# Fitting a minibinder to heat shock protein 15

This site on gammaproteobacterial heat shock protein 15 poses a problem of mixed chemistry: lysines and arginines crowd around hydrophobic patches and exposed backbone. A binder has to cover the nonpolar surface while accommodating the charges beside it.

Target sequence: MSGVRLDKWLWAARFFKTRALAKKAIEGGKVHYDGARAKTSKAVEVGARIRVPQGWDTWEVEVVALSDQRRGAPEARALYRETPESEARRAREAEQRRQANQAMQHPLKRPDKKQRREIKRFMRGE

Starting sequence of the 94-residue binder: HHIPSLEALPTFIEVYKKFLEMIETSGDDDKVVEEFAKMSIEAAKEKGVSEEDMQALYEAVENNSTVPVHFVSPETGEEAILMMDNADFDELAQ

In silico complex, binder last:
Amino acid sequence: MSGVRLDKWLWAARFFKTRALAKKAIEGGKVHYDGARAKTSKAVEVGARIRVPQGWDTWEVEVVALSDQRRGAPEARALYRETPESEARRAREAEQRRQANQAMQHPLKRPDKKQRREIKRFMRGE
Amino acid sequence: HHIPSLEALPTFIEVYKKFLEMIETSGDDDKVVEEFAKMSIEAAKEKGVSEEDMQALYEAVENNSTVPVHFVSPETGEEAILMMDNADFDELAQ
């Protein structure tokens, strides 16, 4: 497998819901390839390091395999491995958030189970 | 940066549902992405919801990132800033 474009690889790895969203993120400077702002036409190589937004964080991942097909989450997760530097940075940032949250009146958190139920009720007008 | 209110979420999720449907049925992903942003702003105008709130929400989808949402519990009145992402929107769209 060769010649997989970065936008297609990001979509196959499930970082973005469509190739067009992946392309938009690349063009907007949200994605870096081997330490530099990525180009939309970049062909992905195994061993490359890609920096990409993922939820709370920006992840840096090493490409483990190429794919031009979007499959399920386990298959997508097998295409890459987070770098040790990325794991360390995310751990430091998570600790900083935890410490900042202890000082805040309204800590920044994902919705818990009760809040998700309340949001769903609000969505239904109940 | 701007923190959208939970009150924008029902309108946003209606647009998000349509966006997901268009992804499944359209062969023109670039157009679907353009329409997503456009539909979000048009829906905000129609429903009287903050356009800035809607923009923050759809940009989180576009960037695969979290967005803070100002939540006030309907049951207790307690306030929180909830960090939501695509997984949360997917759940609400079901």

All structures and shifts in binding described here were calculated from modelled interfaces, and none was measured. Each variant was built on, and compared with, the working design, the best one up to that point. Changes always refer to binder residues.

## Around the target's C-terminal helix

The first variant was F19M+F71A+L92E. Phe19 only grazed target Leu21, while Phe71 lay against target Gln115, Glu118 and Ile119, and Leu92 against Ile119 and Lys120. Predicted affinity was far lower, and the starting design stayed. No reliable complex emerged, so new contacts could not be read. Removing hydrophobic cover from around Ile119 was a plausible cause.

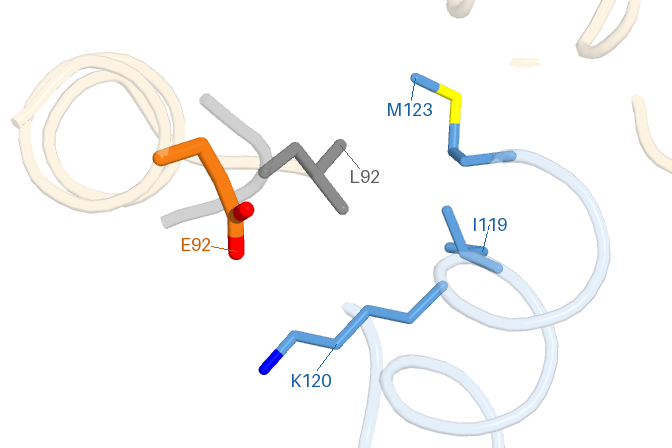
L92E, overlaid on the starting design's pose, near target Ile119, Lys120 and Met123, with the old side chain gray, the new one orange and target residues blue. Throughout, dashed lines are the polar contacts of just the one model drawn; the text goes by what most predictions agree on, which may be fewer bonds.

In P10A+P68L, Pro10 of the first helix had rested on target Phe122 and Met123, and Pro68 of the first strand had no lasting partner. This variant was expected to be a stronger binder and became the working design. Ala10 kept proline's neighbours, Leu68 reached target Leu108, and binder Asp29 gained a hydrogen bond to the backbone of target Arg19. Either the new hydrophobic contact or the return of backbone amides to helix and strand could have helped.

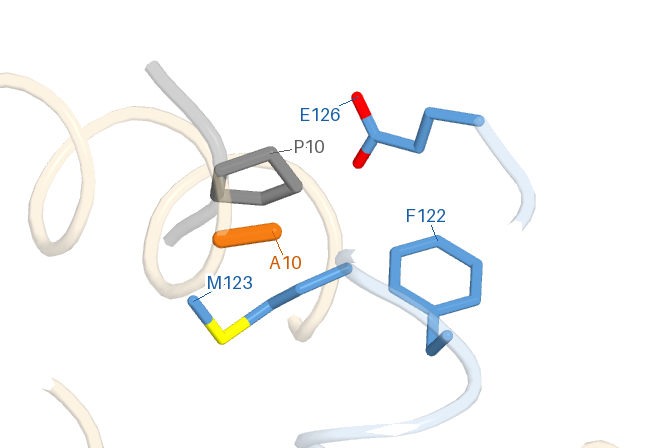
P10A beside target Phe122, Met123 and Glu126.

Next came A10L+E62I+F71Q. Besides Ala10 and Phe71 on the target's C-terminal helix, it replaced Glu62, which touched target Leu21 and formed a salt bridge with Lys24. Predicted affinity was lower, so the changes were dropped. Leu10 lost Met123, Ile62 touched Lys24 without pairing with its charge, and Gln71 traded the ring's broad contact for a hydrogen bond to Glu118. Any of these losses might have been responsible.

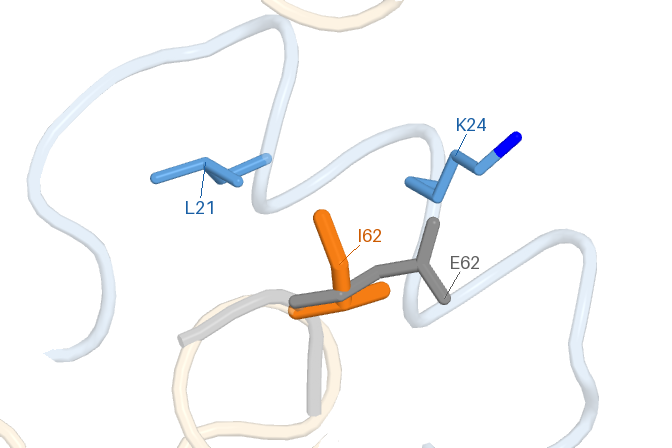
E62I with target Leu21 and Lys24.

N63H+E75I altered Asn63, which met target Lys30, and Glu75, which paired with target Arg121 but also sat close to the like charge of Glu118. Predicted affinity was essentially unchanged, and the working design stood. His63 still met Lys30, and Ile75 still touched Glu118. Losing an attraction and a repulsion together may have roughly balanced out.

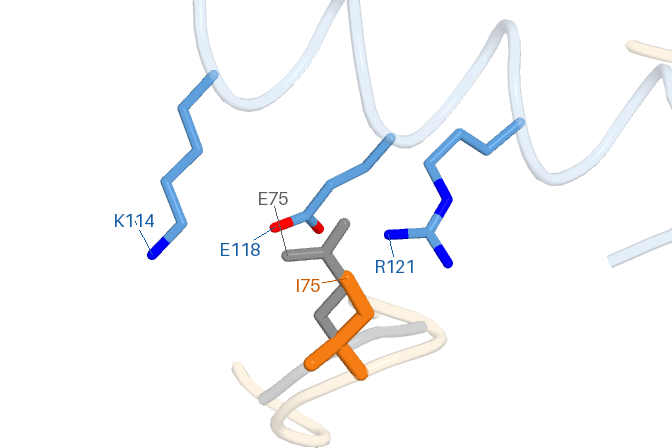
E75I among target Lys114, Glu118 and Arg121.

## The loop and strand beside target Trp56

A10P+T66I put proline back in place of the alanine against target Phe122 and Met123, and replaced Thr66, which lay along target Gly55 and Trp56. The result was expected to be a weaker binder and was set aside. Both new residues kept those partners, but binder Leu9 shifted from Ile119 to Met123 and Asp29 lost its bond to Arg19. That suggested proline disturbed the seating of the first helix, although Ile66 could not be excluded.

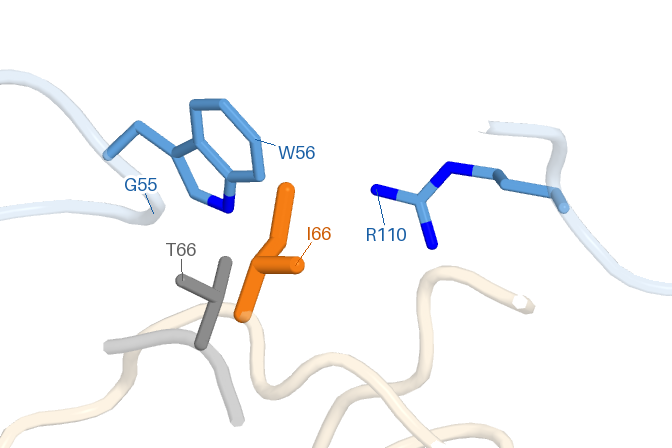
T66I near target Gly55, Trp56 and Arg110.

M83K was made alone. Met83, in the second strand, touched target Trp56 and shared a backbone hydrogen bond with target Lys109. Predicted affinity rose, and Lys83 was carried forward. It preserved both interactions, while binder Asp30 lost its salt bridge to target Lys23. The contacts did not explain the gain, though a lysine can lay its carbon chain on a tryptophan ring and add a cation–π attraction.

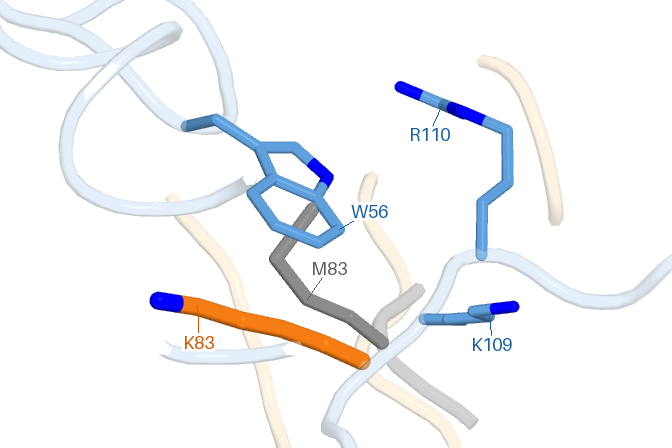
M83K with target Trp56, Lys109 and Arg110.

## The binder's second helix and second strand

D30E+S40V+A43S lay entirely in the second helix. Asp30 by then only brushed target Ala20, and neither Ser40 nor Ala43 made steady contact. The variant was expected to be a stronger binder, and all three changes entered the working design. Glu30 settled against Ala20 and restored the salt bridge to Lys23, while Asp29 added a hydrogen bond to the Ala20 backbone. Glutamate's longer reach was the likeliest explanation, but the other changes, still out of contact, might have acted through the fold.

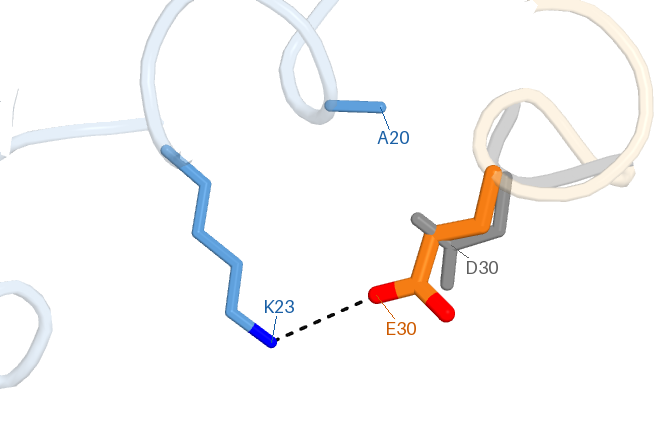
D30E beside target Ala20 and Lys23.

L68K+K83L+M84F replaced the strand residues touching target Leu108, Trp56 and Pro111, respectively. Predicted affinity fell, and none was kept. Lys68 still met Leu108, Leu83 retained Trp56 and the backbone bond while adding Leu108, and Phe84 extended to Ile119. However, binder Asp85 slipped off target Gly55 and Trp56. Extra hydrophobic contact was apparently not enough, and giving up Lys83 may have contributed.

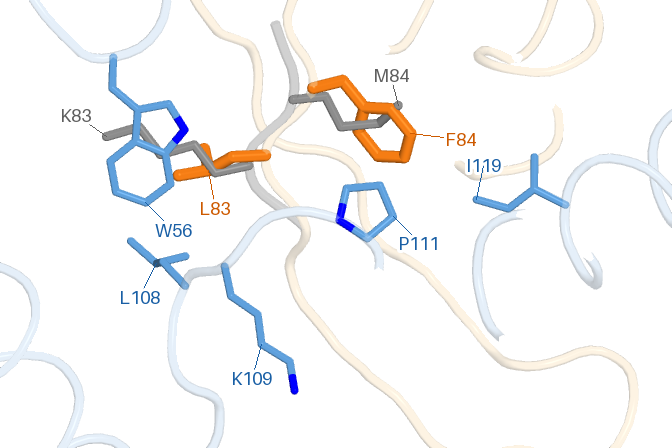
K83L and M84F among target Trp56, Leu108, Lys109, Pro111 and Ile119.

## The binder's first two helices

L20Y changed only Leu20, which leaned on target Lys17 from the first helix. The variant was expected to be a much weaker binder and was discarded. Tyr20 scarcely reached Lys17, and Asp85 lost touch with target Trp56. The bulky, rigid ring probably could not occupy the space that suited leucine.

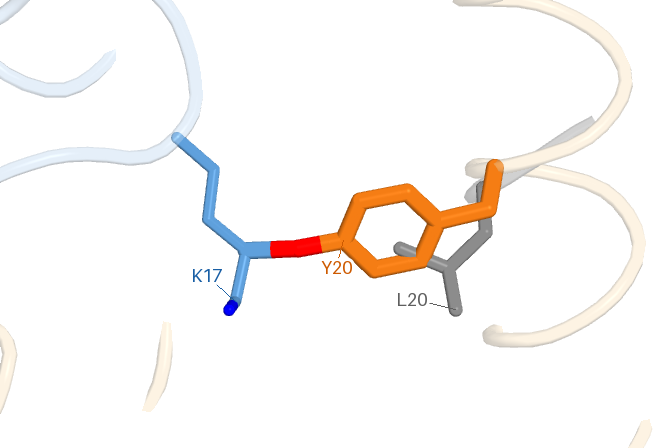
L20Y next to target Lys17.

In L9G+E14D+E30Q, Leu9 had covered target Ile119, Glu14 had skimmed Met123, and Glu30 had engaged Ala20 and Lys23. Predicted affinity was much lower, leaving the working design in place. Gly9 made no steady contact, Asp14 remained marginal, and Gln30 lost the salt bridge; Asp29 also lost its bond to Ala20. Both ends of the interface seemed to loosen, and glycine may have destabilized the helix too.

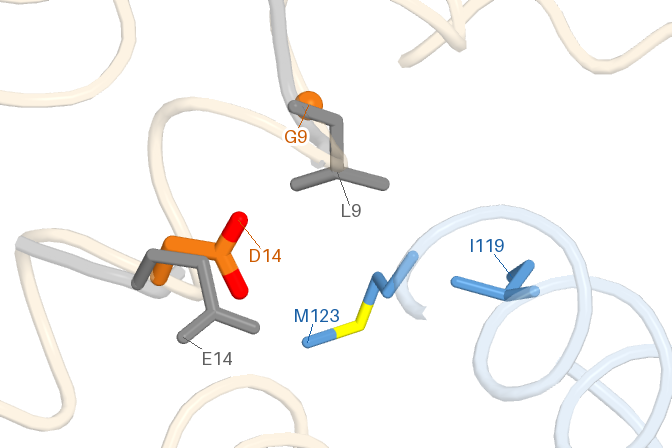
E14D and L9G near target Ile119 and Met123.

D29L+Q94M replaced Asp29, which touched target Thr18 and hydrogen-bonded to the backbone of Arg19 and Ala20, together with Gln94, on the fringe of target Lys120. Predicted affinity dropped sharply, and neither change was retained. Leu29 made only glancing contacts, and Met94 stayed peripheral. Arg19 and Ala20 begin a target helix, where backbone amides lack partners, so aspartate probably supplied a cap that leucine could not.

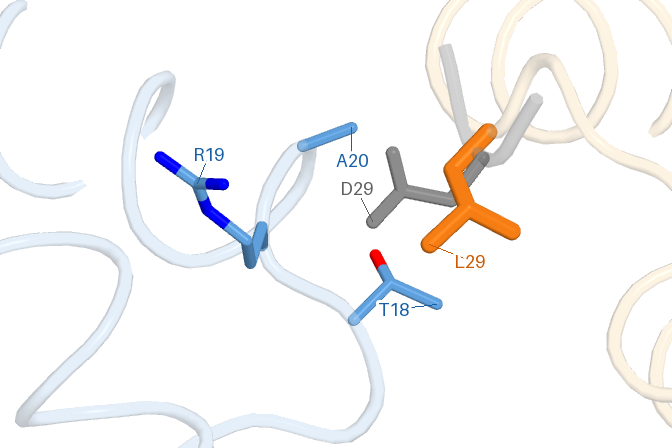
D29L at target Thr18, Arg19 and Ala20.

## The binder's first strand, facing target Glu118

F71H+D85W exchanged the ring against target Gln115, Glu118 and Ile119, along with Asp85, which touched target Gly55 and Trp56 and paired with Arg110. This was expected to be a weaker binder and was not adopted. His71 kept phenylalanine's neighbours and added a hydrogen bond to Glu118. Trp85 met Gln54 and Gly55 but lost Trp56 and the salt bridge. Either that loss or a more polar ring beside Ile119 could have been the cost.

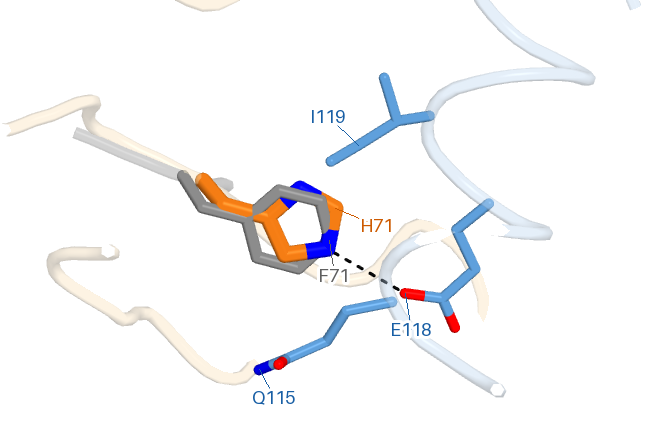
F71H against target Gln115, Glu118 and Ile119.

S73H involved just Ser73, a hydrogen-bond partner of target Glu118. Predicted affinity was lower, so serine stayed. His73 also bonded to Glu118 and lay against it, but binder Pro74 lost Glu118, Phe71 lost Gln115, and Leu9 lost Ile119. The larger side chain seemed to keep its own bond at its neighbours' expense.

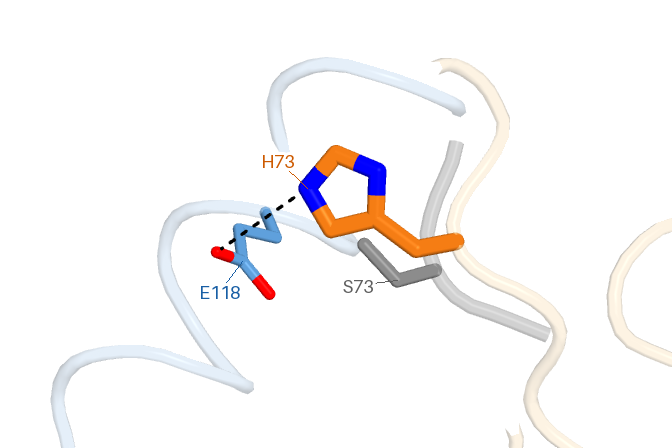
S73H with target Glu118.

## Target backbone and the surrounding contacts

D29S put serine in place of the aspartate bonded to the backbone of target Arg19 and Ala20. It was expected to be a far weaker binder and was dropped. Ser29 merely grazed Ala20, and although binder Asp28 moved in to meet Thr18 and bond to Arg19, it did not compensate. With no other change present, this supported the idea that the helix end wanted a carboxylate at precisely this position.

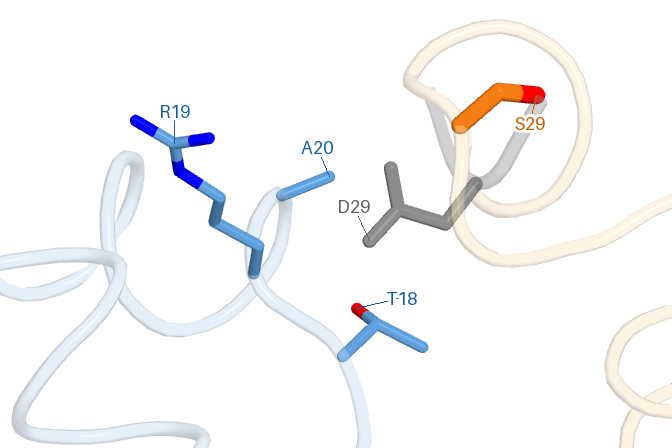
D29S at target Thr18, Arg19 and Ala20.

S65Q+Q94F changed residues that hardly touched target Gly55 and Lys120, respectively. Predicted affinity was much lower, and the working design was retained. Gln65 reached target Pro53 and the Phe94 backbone bonded to Lys120, but Asp29 lost its Ala20 bond and Asp85 left Trp56. The binder may have shifted, though these small differences did not readily explain so large a drop.

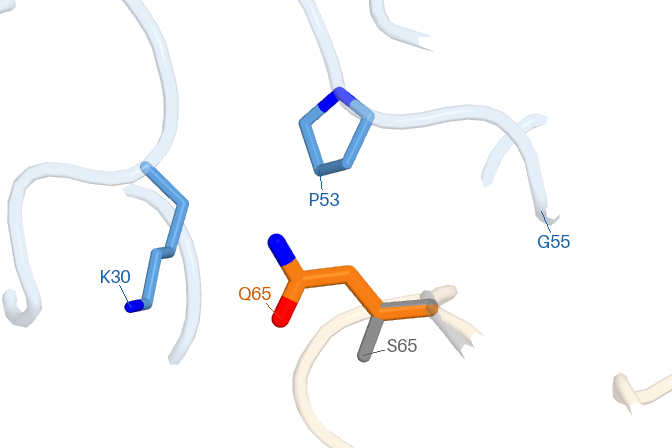
S65Q near target Lys30, Pro53 and Gly55.

N64R+F71H+A87E took in Asn64, which touched target Phe16 and hydrogen-bonded to Gln54 and the backbone of Phe15, Pro53 and Gly55. Phe71 lay on the target's C-terminal helix, and Ala87 only brushed Arg110. The variant was expected to be a weaker binder and was not kept. Arg64 preserved the network, His71 again bonded to Glu118, and Glu87 found no salt bridge. Binder Glu62, Thr66 and Pro74 each lost contact with a target neighbour, perhaps reflecting arginine's bulk or histidine's different fit.

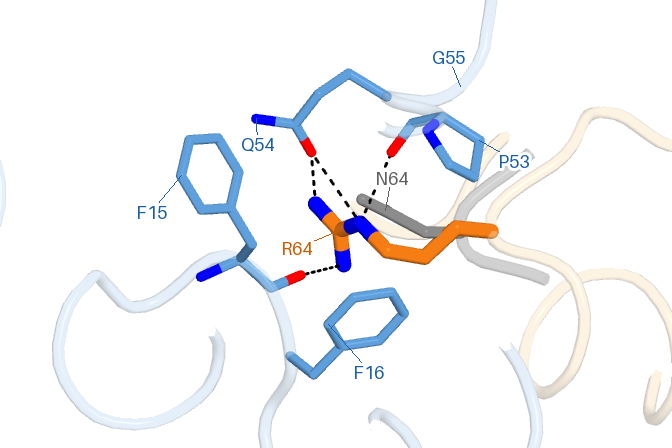
N64R among target Phe15, Phe16, Pro53, Gln54 and Gly55.

I23F+S73R+D85E replaced Ile23 against target Thr18, Ser73 at Glu118, and Asp85 at Gly55, Trp56 and Arg110. Predicted affinity was far lower, so the changes were discarded. Phe23 still touched Thr18. Arg73 paired with Glu118 but approached the positive target Lys114, and Glu85 held Arg110 while leaving Gly55 and Trp56. Pro74 and Asp29 lost contacts too, suggesting that the larger side chains crowded the interface.

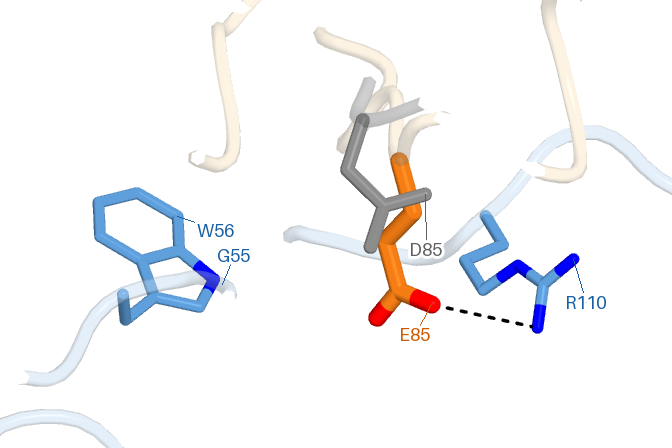
D85E with target Gly55, Trp56 and Arg110.

## What this target wants from a binder

The best design carried P10A+D30E+S40V+A43S+P68L+M83K. Its interface was modelled with confidence, and its predicted affinity was far higher than that of the start.

Final sequence: HHIPSLEALATFIEVYKKFLEMIETSGDDEKVVEEFAKMVIESAKEKGVSEEDMQALYEAVENNSTVLVHFVSPETGEEAILKMDNADFDELAQ

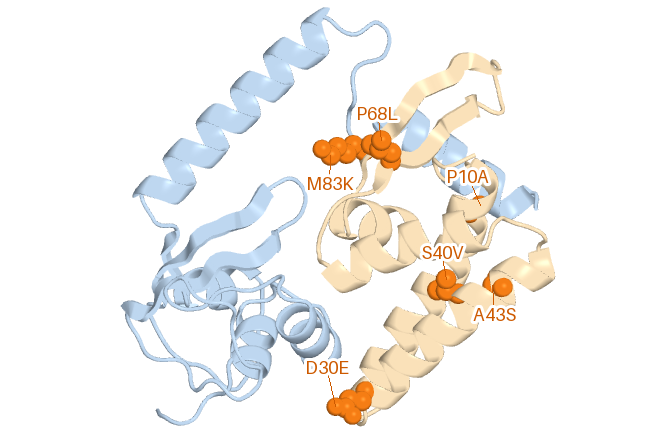
The whole final complex, with the target pale blue, the binder pale orange and side chains that differ from the start as orange spheres.

The predictions favored an aspartate at binder position 29 to cap the target helix at Arg19 and Ala20, leucine over tyrosine at 20, a small hydrogen-bonding serine at 73, and lysine over methionine at 83, beside target Trp56. Each preference rested on a change made alone.

Combined changes gave less certain support to hydrophobic cover from binder Leu9, Phe71 and Leu92 around target Ile119, a small Ala10 against Phe122 and Met123, and Leu68 against Leu108. They also favored keeping the acidic Glu30, Glu62 and Asp85 opposite target Lys23, Lys24 and Arg110, and Asn64 along the target backbone. Glu75 appeared dispensable.

The predictions argued against removing the capping carboxylate, stripping nonpolar cover from the target's C-terminal helix, and putting bulky residues at 20 or 73. A new contact often came with losses elsewhere, so the models favored side chains that fitted without displacing their neighbours.